Researcher: What surface does the binder cover on this target, the ribosome maturation factor RimP from Clostridium? The starting design is an 82-residue minibinder.

Target: MRNNGLIEKLNKLALPIVEGSGFELYYLEYVKEAGENIFRVYIDSDKGITLDNCVKVSKAISDVLDVEDPISEEYNLEVSSPGVFRILYTEEHLSRYIDSPVLVNLNALINGKKKYEGVLKSFDQENLVLSIENNEVILPRSKVSAVSLNPSL

Starting binder: EDSFKFVVNIILSLPRGKRARITYTVYAIEEDDGEREIYEFRATFYIYLDDDDDDEDDEERFLRLALLFVRLFLRRRRRRRR

The two are predicted to dock like this:
């Protein structure tokens, strides 16, 4: 959690910009990928996100970042929709998508499987509960690496 | 009739001081005999953000090209399956 202070500051700067633009701030992160530092911002809307939406938000965030200069190293700004196969990062996301089809990726095998597809029925701090073919499957959250939406046709 | 549903996600990456990179991720979704197959395609384009009037035209053009490429690929795959 080396970047907790930075992430908190970035959330504080980005949230009013994204909401002021008419969008939800779905998630943000500051990560290093392939040798590049990336400030990644996910924005969302019930109507979907267009390129023009991403451009306007990126310009507004970039302007504030130029003034506040919170990141001391070189980085790329990314603005994106989380997509229909979005990761559910937070407990608010998990709550929002109860009764939705999900894909659960594990960091260790459970019953010989690292992936579980089912309907998210409930969760608490220790477990996720899925319905798979009308049967309950309980997955310990300590073994979950990611939960993603898995909409059907 | 097309048996594929298409879902598109947009990623805008802004390297400092230079051209923006736009990635369209296109998911082509096919269900056949109760099985679902998802094909993922990525198309990358570059623009200068200082030219606001061109953003909407570029979006339509880039998206159309990305979807055309995906449709051509899927038609070629169907011919091989025969």
């Amino acid at each position: 959690m080396r970047n907790n202070g930075l992430i908190e500051k970035l959330n504080k700067l980005a949230l009013p910009i994204v909401e002021g633009s008419g969008f939800e701030l779905y998630y943000l992160e500051y990560v290093k990928e392939a040798g590049e530092n990336i400030f990644r911002v996910y924005i969302d809307s019930d109507k979907g996100i267009t390129l023009d939406n991403c451009v306007k938000v990126s310009k507004a965030i970039s302007d504030v970042l130029d003034v506040e200069d919170p990141i001391s190293e070189e980085y790329n700004l990314e603005v994106s929709s989380p997509g229909v196969f979005r990761i559910l990062y937070t407990e608010e996301h998990l709550s929002r998508y109860i009764d939705s089809p999900v894909l659960v990726n594990l960091n260790a095998l459970i019953n010989g499987k690292k992936k579980y597809e089912g309907v998210l029925k409930s969760f608490d701090q220790e477990n996720l509960v899925l319905s798979i073919e009308n049967n309950e499957v309980i997955l310990p959250r300590s073994k979950v690496s990611a939960v993603s939406l898995n909409p059907s046709l | 009739e097309d048996s594929f549903k298409f879902v598109v996600n947009i990623i805008l990456s802004l390297p400092r001081g230079k051209r923006a990179r736009i990635t369209y991720t296109v998911y082509a979704i096919e269900e056949d005999d109760g099985e679902r197959e998802i094909y993922e395609f990525r198309a990358t384009f570059y623009i200068y953000l200082d030219d606001d009037d061109d953003d909407e035209d570029d979006e339509e053009r880039f998206l159309r090209l990305a979807l055309l490429f995906v449709r051509l690929f899927l038609r070629r795959r169907r011919r091989r399956r025969r």

Modeller: It covers an exposed strand edge, N76 to S80, the neighbouring helix around L51 and V55, and loops carrying F85 and L153. The binder's first strand pairs with that edge through backbone hydrogen bonds. Every structure here, and every gain, loss or tie, is computed rather than measured.

Researcher: The first round mutates the binder with L12I and P15T. Keep or drop?

Modeller: Either way, predicted binding hardly shifts, so the start remains the running best. In the binder's first strand, L12 lies against target C54 and V55 and pairs with V79, while P15 only grazes target N76. The variant's placement is uncertain, so its contacts can't explain the tie.

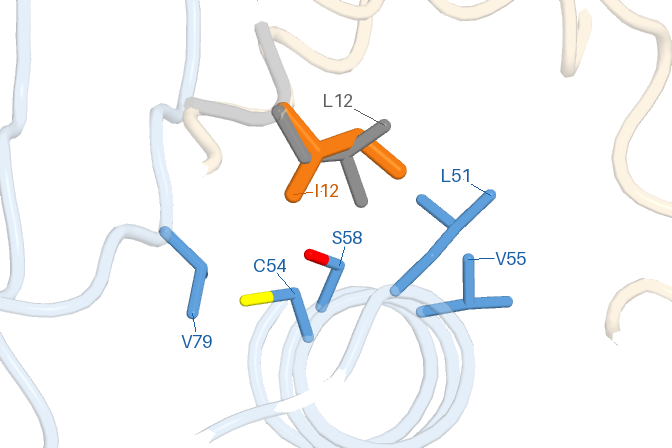
L12I near target C54, V55 and V79, with the old side chain gray, the new one orange and target residues blue. In every panel, a dashed line is a polar contact in that particular model; only those that persist from model to model count as bonds in the text.

Researcher: What's the verdict on I22M with I29M?

Modeller: Unfavorable: weaker predicted binding. These second-strand isoleucines touch target L51 and L153, respectively. Flexible methionine may support the sheet less well, but there is no reliable pose to check.

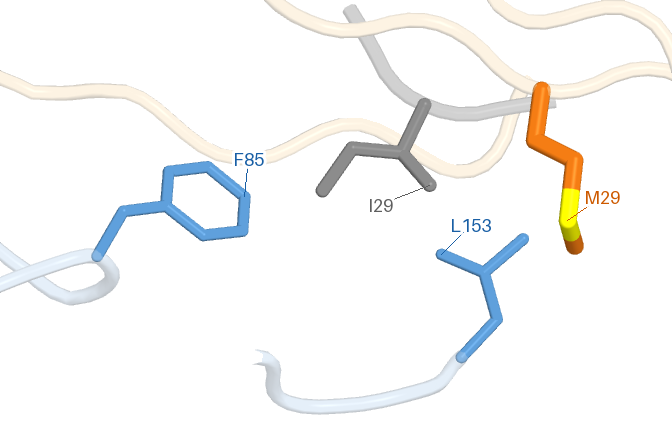
I29M laid onto the earlier pose, near target F85 and L153.

Researcher: Sort I22F with E59Y: stronger, weaker or unchanged?

Modeller: Weaker, by prediction. Binder I22 and the helix residue E59 both touch target L51, and E59 hydrogen-bonds to its backbone. Two rings might crowd that spot, though the variant can't be placed with confidence.

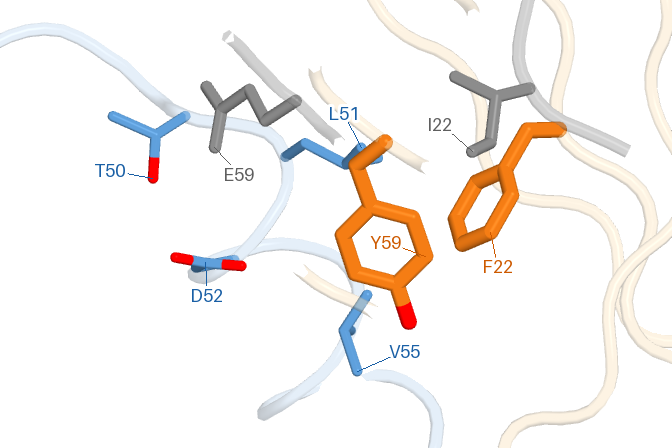
E59Y and I22F near target T50, L51 and D52.

Researcher: Verdict on L12F with R36K?

Modeller: Neutral in the model, so neither stays. Binder F12 keeps leucine's contacts and reaches target L51 and S58 too. In the third strand, K36 trades arginine's hydrogen bonds to target N150 and P151 for one to L153. Binder K5 and L49 lose packing, so gains and losses may cancel.

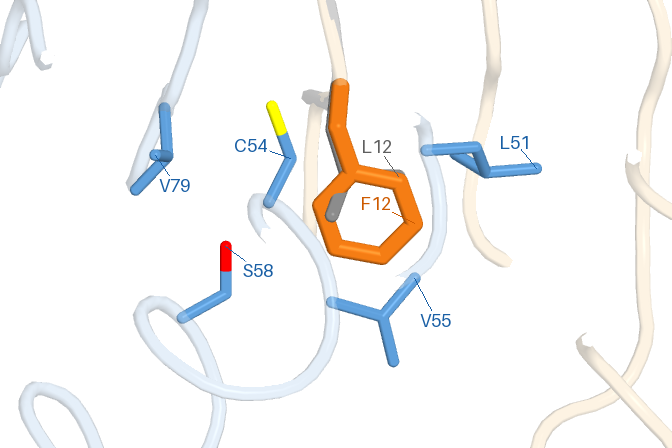
L12F near target L51, C54, V55 and S58.

Researcher: Is I10V with S13T favorable or unfavorable?

Modeller: Neither; the prediction is level, and the start stays. In the first strand, V10 still touches target T50 and L51 but loses backbone hydrogen bonds to S80 and S81. Binder T13 hydrogen-bonds to target E78, which serine merely touched, perhaps compensating.

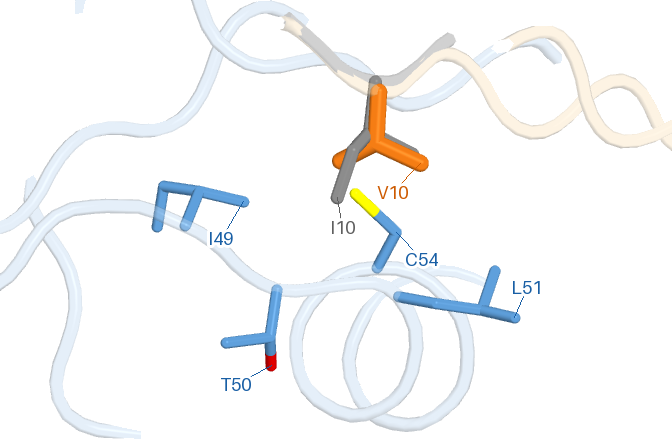
I10V near target I49, T50 and L51.

Researcher: Would you keep L12I with L14Y?

Modeller: Drop it; predicted binding suffers. Binder L12 and L14 pair with target V79 and L77, and the variant has no dependable pose. L12I appeared in an earlier tie, which casts suspicion on the bulky tyrosine without proving it responsible.

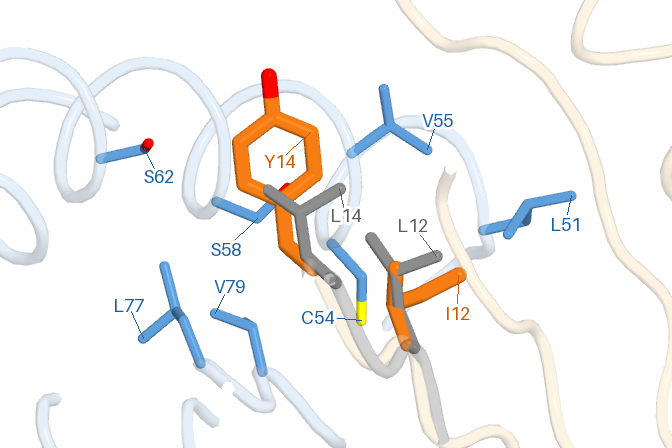
L12I and L14Y near target V55, S58, L77 and V79.

Researcher: How does binding fare with R16V and E31V?

Modeller: No real change is predicted, so they aren't kept. Binder R16 only brushes target D66, Y75 and N76, and binder E31 brushes L153. Such marginal contacts may matter little, although the new pose is uncertain.

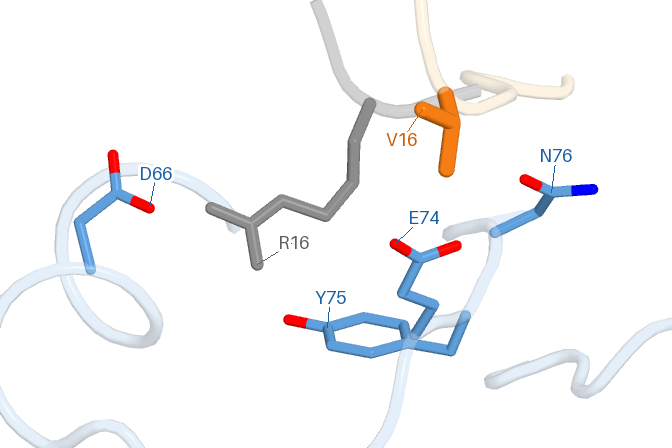
R16V near target D66, Y75 and N76.

Researcher: Which bin for D55F: stronger, weaker or unchanged?

Modeller: Much stronger in the prediction, and it becomes the running best. The binder's loop aspartate sat near target D52, negative against negative. Phenylalanine removes that charge and rests against target L51 and V55, while binder E56 also stops crowding target D52. Less repulsion and more buried hydrophobic surface probably both contribute.

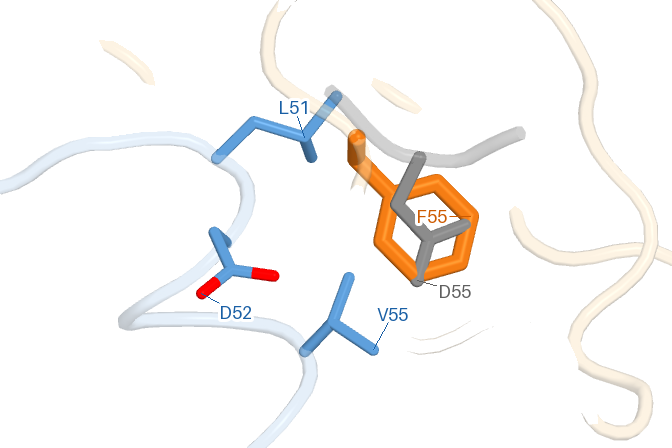
D55F near target L51, D52 and V55.

Researcher: Your call on N9Q?

Modeller: Detrimental in the model. Binder N9, in the first strand, hydrogen-bonds to target S81 and the G83 backbone. The longer glutamine bonds to the S81 and P82 backbones instead, and binder S13 loses touch with target E78. Asparagine's shorter reach seems to suit this loop.

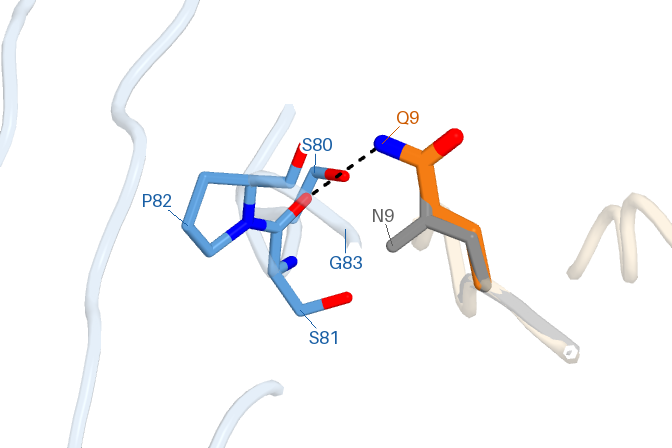
N9Q near target S81, P82 and G83.

Researcher: Does I10V with P15L help or hurt?

Modeller: It is predicted to help, and both join the running best. Binder V10 keeps target L51 but loses the backbone bonds to S80 and S81, while binder N9 gains contact with S81. Binder L15 has no lasting target contact. Removing proline might regularize the strand, but the contacts don't explain the gain.

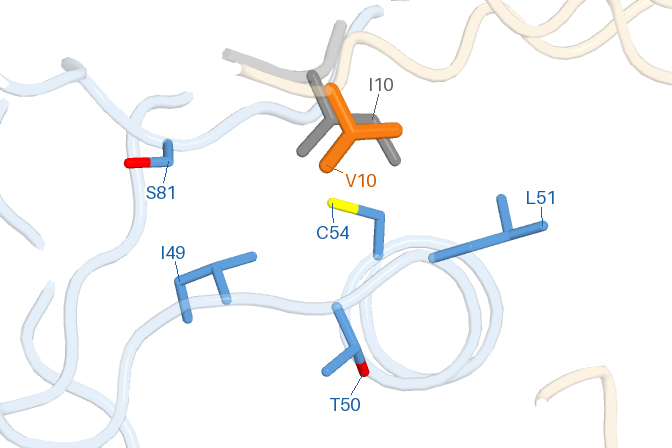
I10V near target L51 and S81.

Researcher: Keep or drop V10I with L12F?

Modeller: Predicted binding is about the same, so the running best stands. Either residue at binder position 10 touches target L51. Binder F12 adds target L51 and S58, but binder L49 loses target V55, so the ring may only redistribute packing.

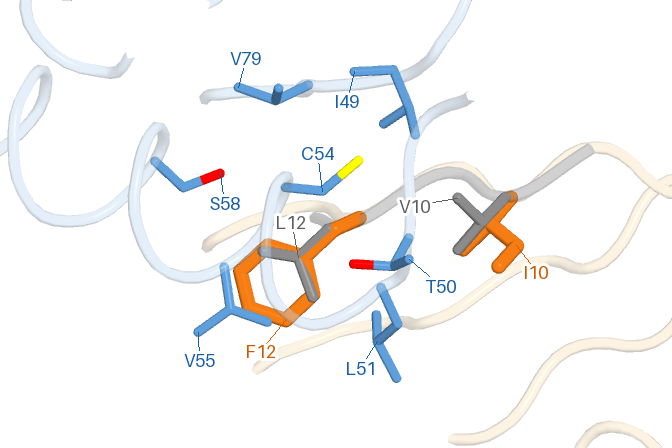
L12F and V10I near target L51, V55 and S58.

Researcher: What's the verdict on L14F with D54E?

Modeller: Far weaker predicted binding. Binder L14 nestles against target S58 and L77, and the binder's loop residue D54 lies near target D52. A ring may not fit, and glutamate preserves the repulsion. Without a trustworthy pose or separate variants, I can't assign blame.

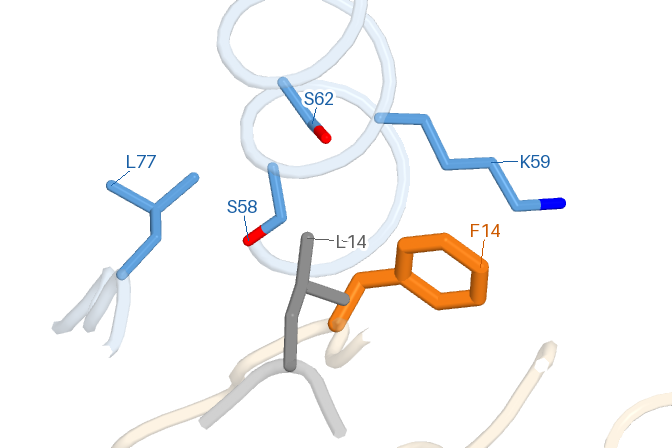
L14F laid onto the earlier pose, near target S58 and L77.

Researcher: Stronger, weaker or unchanged for I11T with G17K?

Modeller: Stronger, by prediction, and both are carried forward. In the first strand, T11 keeps isoleucine's contacts with target E78 and S80 and adds a hydrogen bond to S80. Binder V10 shifts from target L51 to I49 and regains its backbone bonds. A hydroxyl plausibly suits this polar face, though binder K17, in a loop with no steady target contact, could contribute.

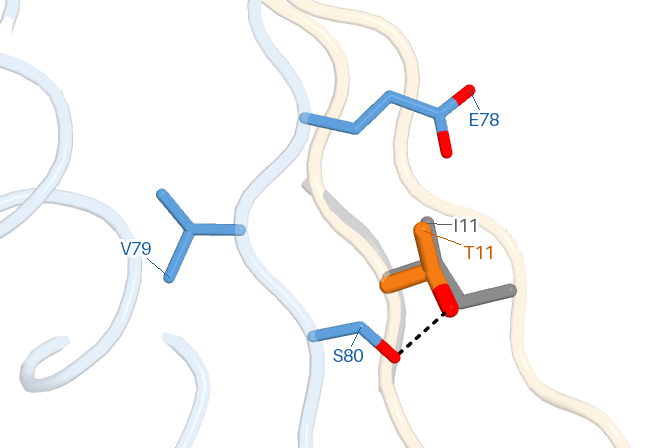
I11T near target E78 and S80.

Researcher: Verdict on Y27D with L65E?

Modeller: Beneficial in the model, giving a new running best. In the second strand, D27 touches target F85 as tyrosine did, while binder helix position 65 stays off the interface. Binder V7 gains target F85, L12 regains C54, and N9 shifts some contact from S81 to G83. The binder may settle differently, but neither mutation can be credited alone.

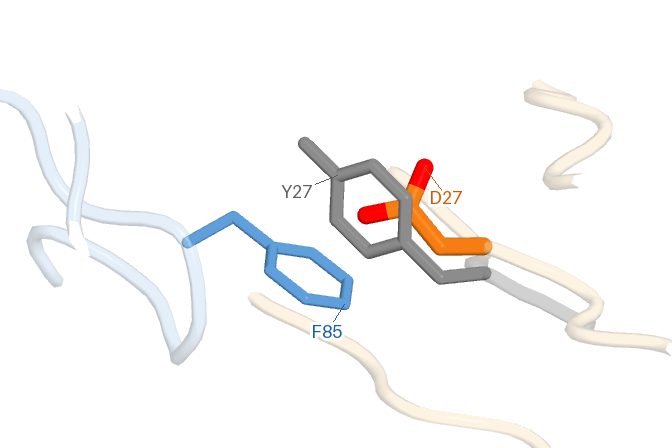
Y27D beside target F85.

Researcher: Is L12F with F73L favorable or unfavorable?

Modeller: Unfavorable, as computed. Binder F12 again adds target L51 and S58, and binder helix position 73 makes no steady target contact either way. Binder V7 loses target F85, and V10 loses I49 and a backbone bond to S81, suggesting a displaced strand.

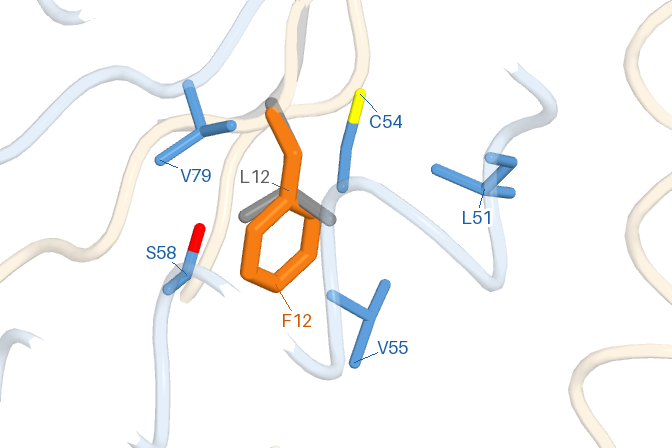
L12F near target L51, C54, V55 and S58.

Researcher: Would you keep L12F with D27S?

Modeller: Drop it; modelled binding falls. Binder S27 still touches target F85, while F12 gains L51 and S58 but loses C54. Binder F55 loses target L51 and binder L49 loses V55, so the ring may compete with its neighbours.

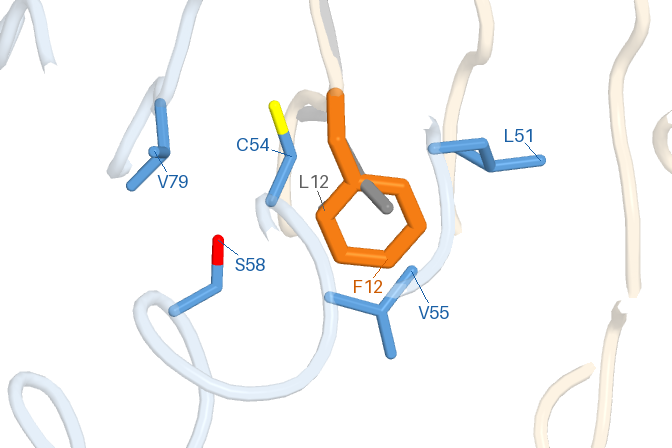
L12F near target L51, V55 and S58.

Researcher: And the verdict on L12F alone?

Modeller: Weaker predicted binding, this time attributable to the ring. It adds target L51 and S58, but binder V7 loses F85, N9 loses G83, and V10 loses a backbone bond to S81. Phenylalanine tied in earlier combinations and loses here, so its extra contacts seem to come at other residues' expense.

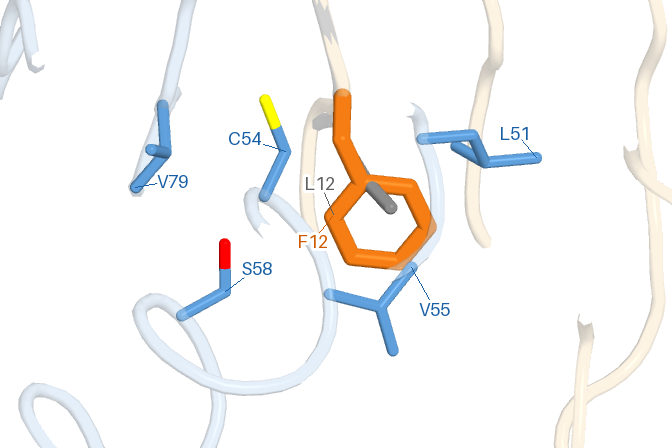
L12F near target L51, S58 and V79.

Researcher: Which design comes out best overall?

Modeller: The one carrying I10V, I11T, P15L, G17K, Y27D, D55F and L65E. It has a confidently modelled interface and is predicted to bind far better than the start.

Final binder: EDSFKFVVNVTLSLLRKKRARITYTVDAIEEDDGEREIYEFRATFYIYLDDDDDFEDDEERFLREALLFVRLFLRRRRRRRR

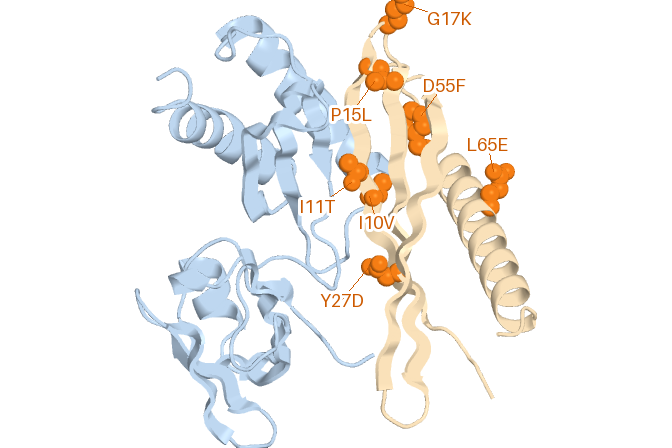
The final complex, with the target pale blue, the binder pale orange and side chains that differ from the start as orange spheres.

Researcher: So what does this target want from a binder?

Modeller: The predictions favor a strand whose positions 10, 12 and 14 pair with the target's backbone from L77 to S81. Aliphatic side chains suit those positions: valine or isoleucine at 10, leucine at 12 and 14. Short polar ones suit the other face, with asparagine at 9 and probably threonine at 11, near target S80.

The clearest predicted gain comes from phenylalanine at binder position 55, covering target L51 and V55 in place of a charge beside target D52. Binder I22, E59 and F62 also surround target L51. At the other end, binder V7, D27, I29 and I38 meet target F85, while binder K5 and R36 hydrogen-bond to the target's tail.

The predictions discourage aspartate at binder position 55, glutamine at 9 and phenylalanine at 12. Rings at 14 and replacements for I22 also look risky, though they appear only in paired mutations with uncertain poses.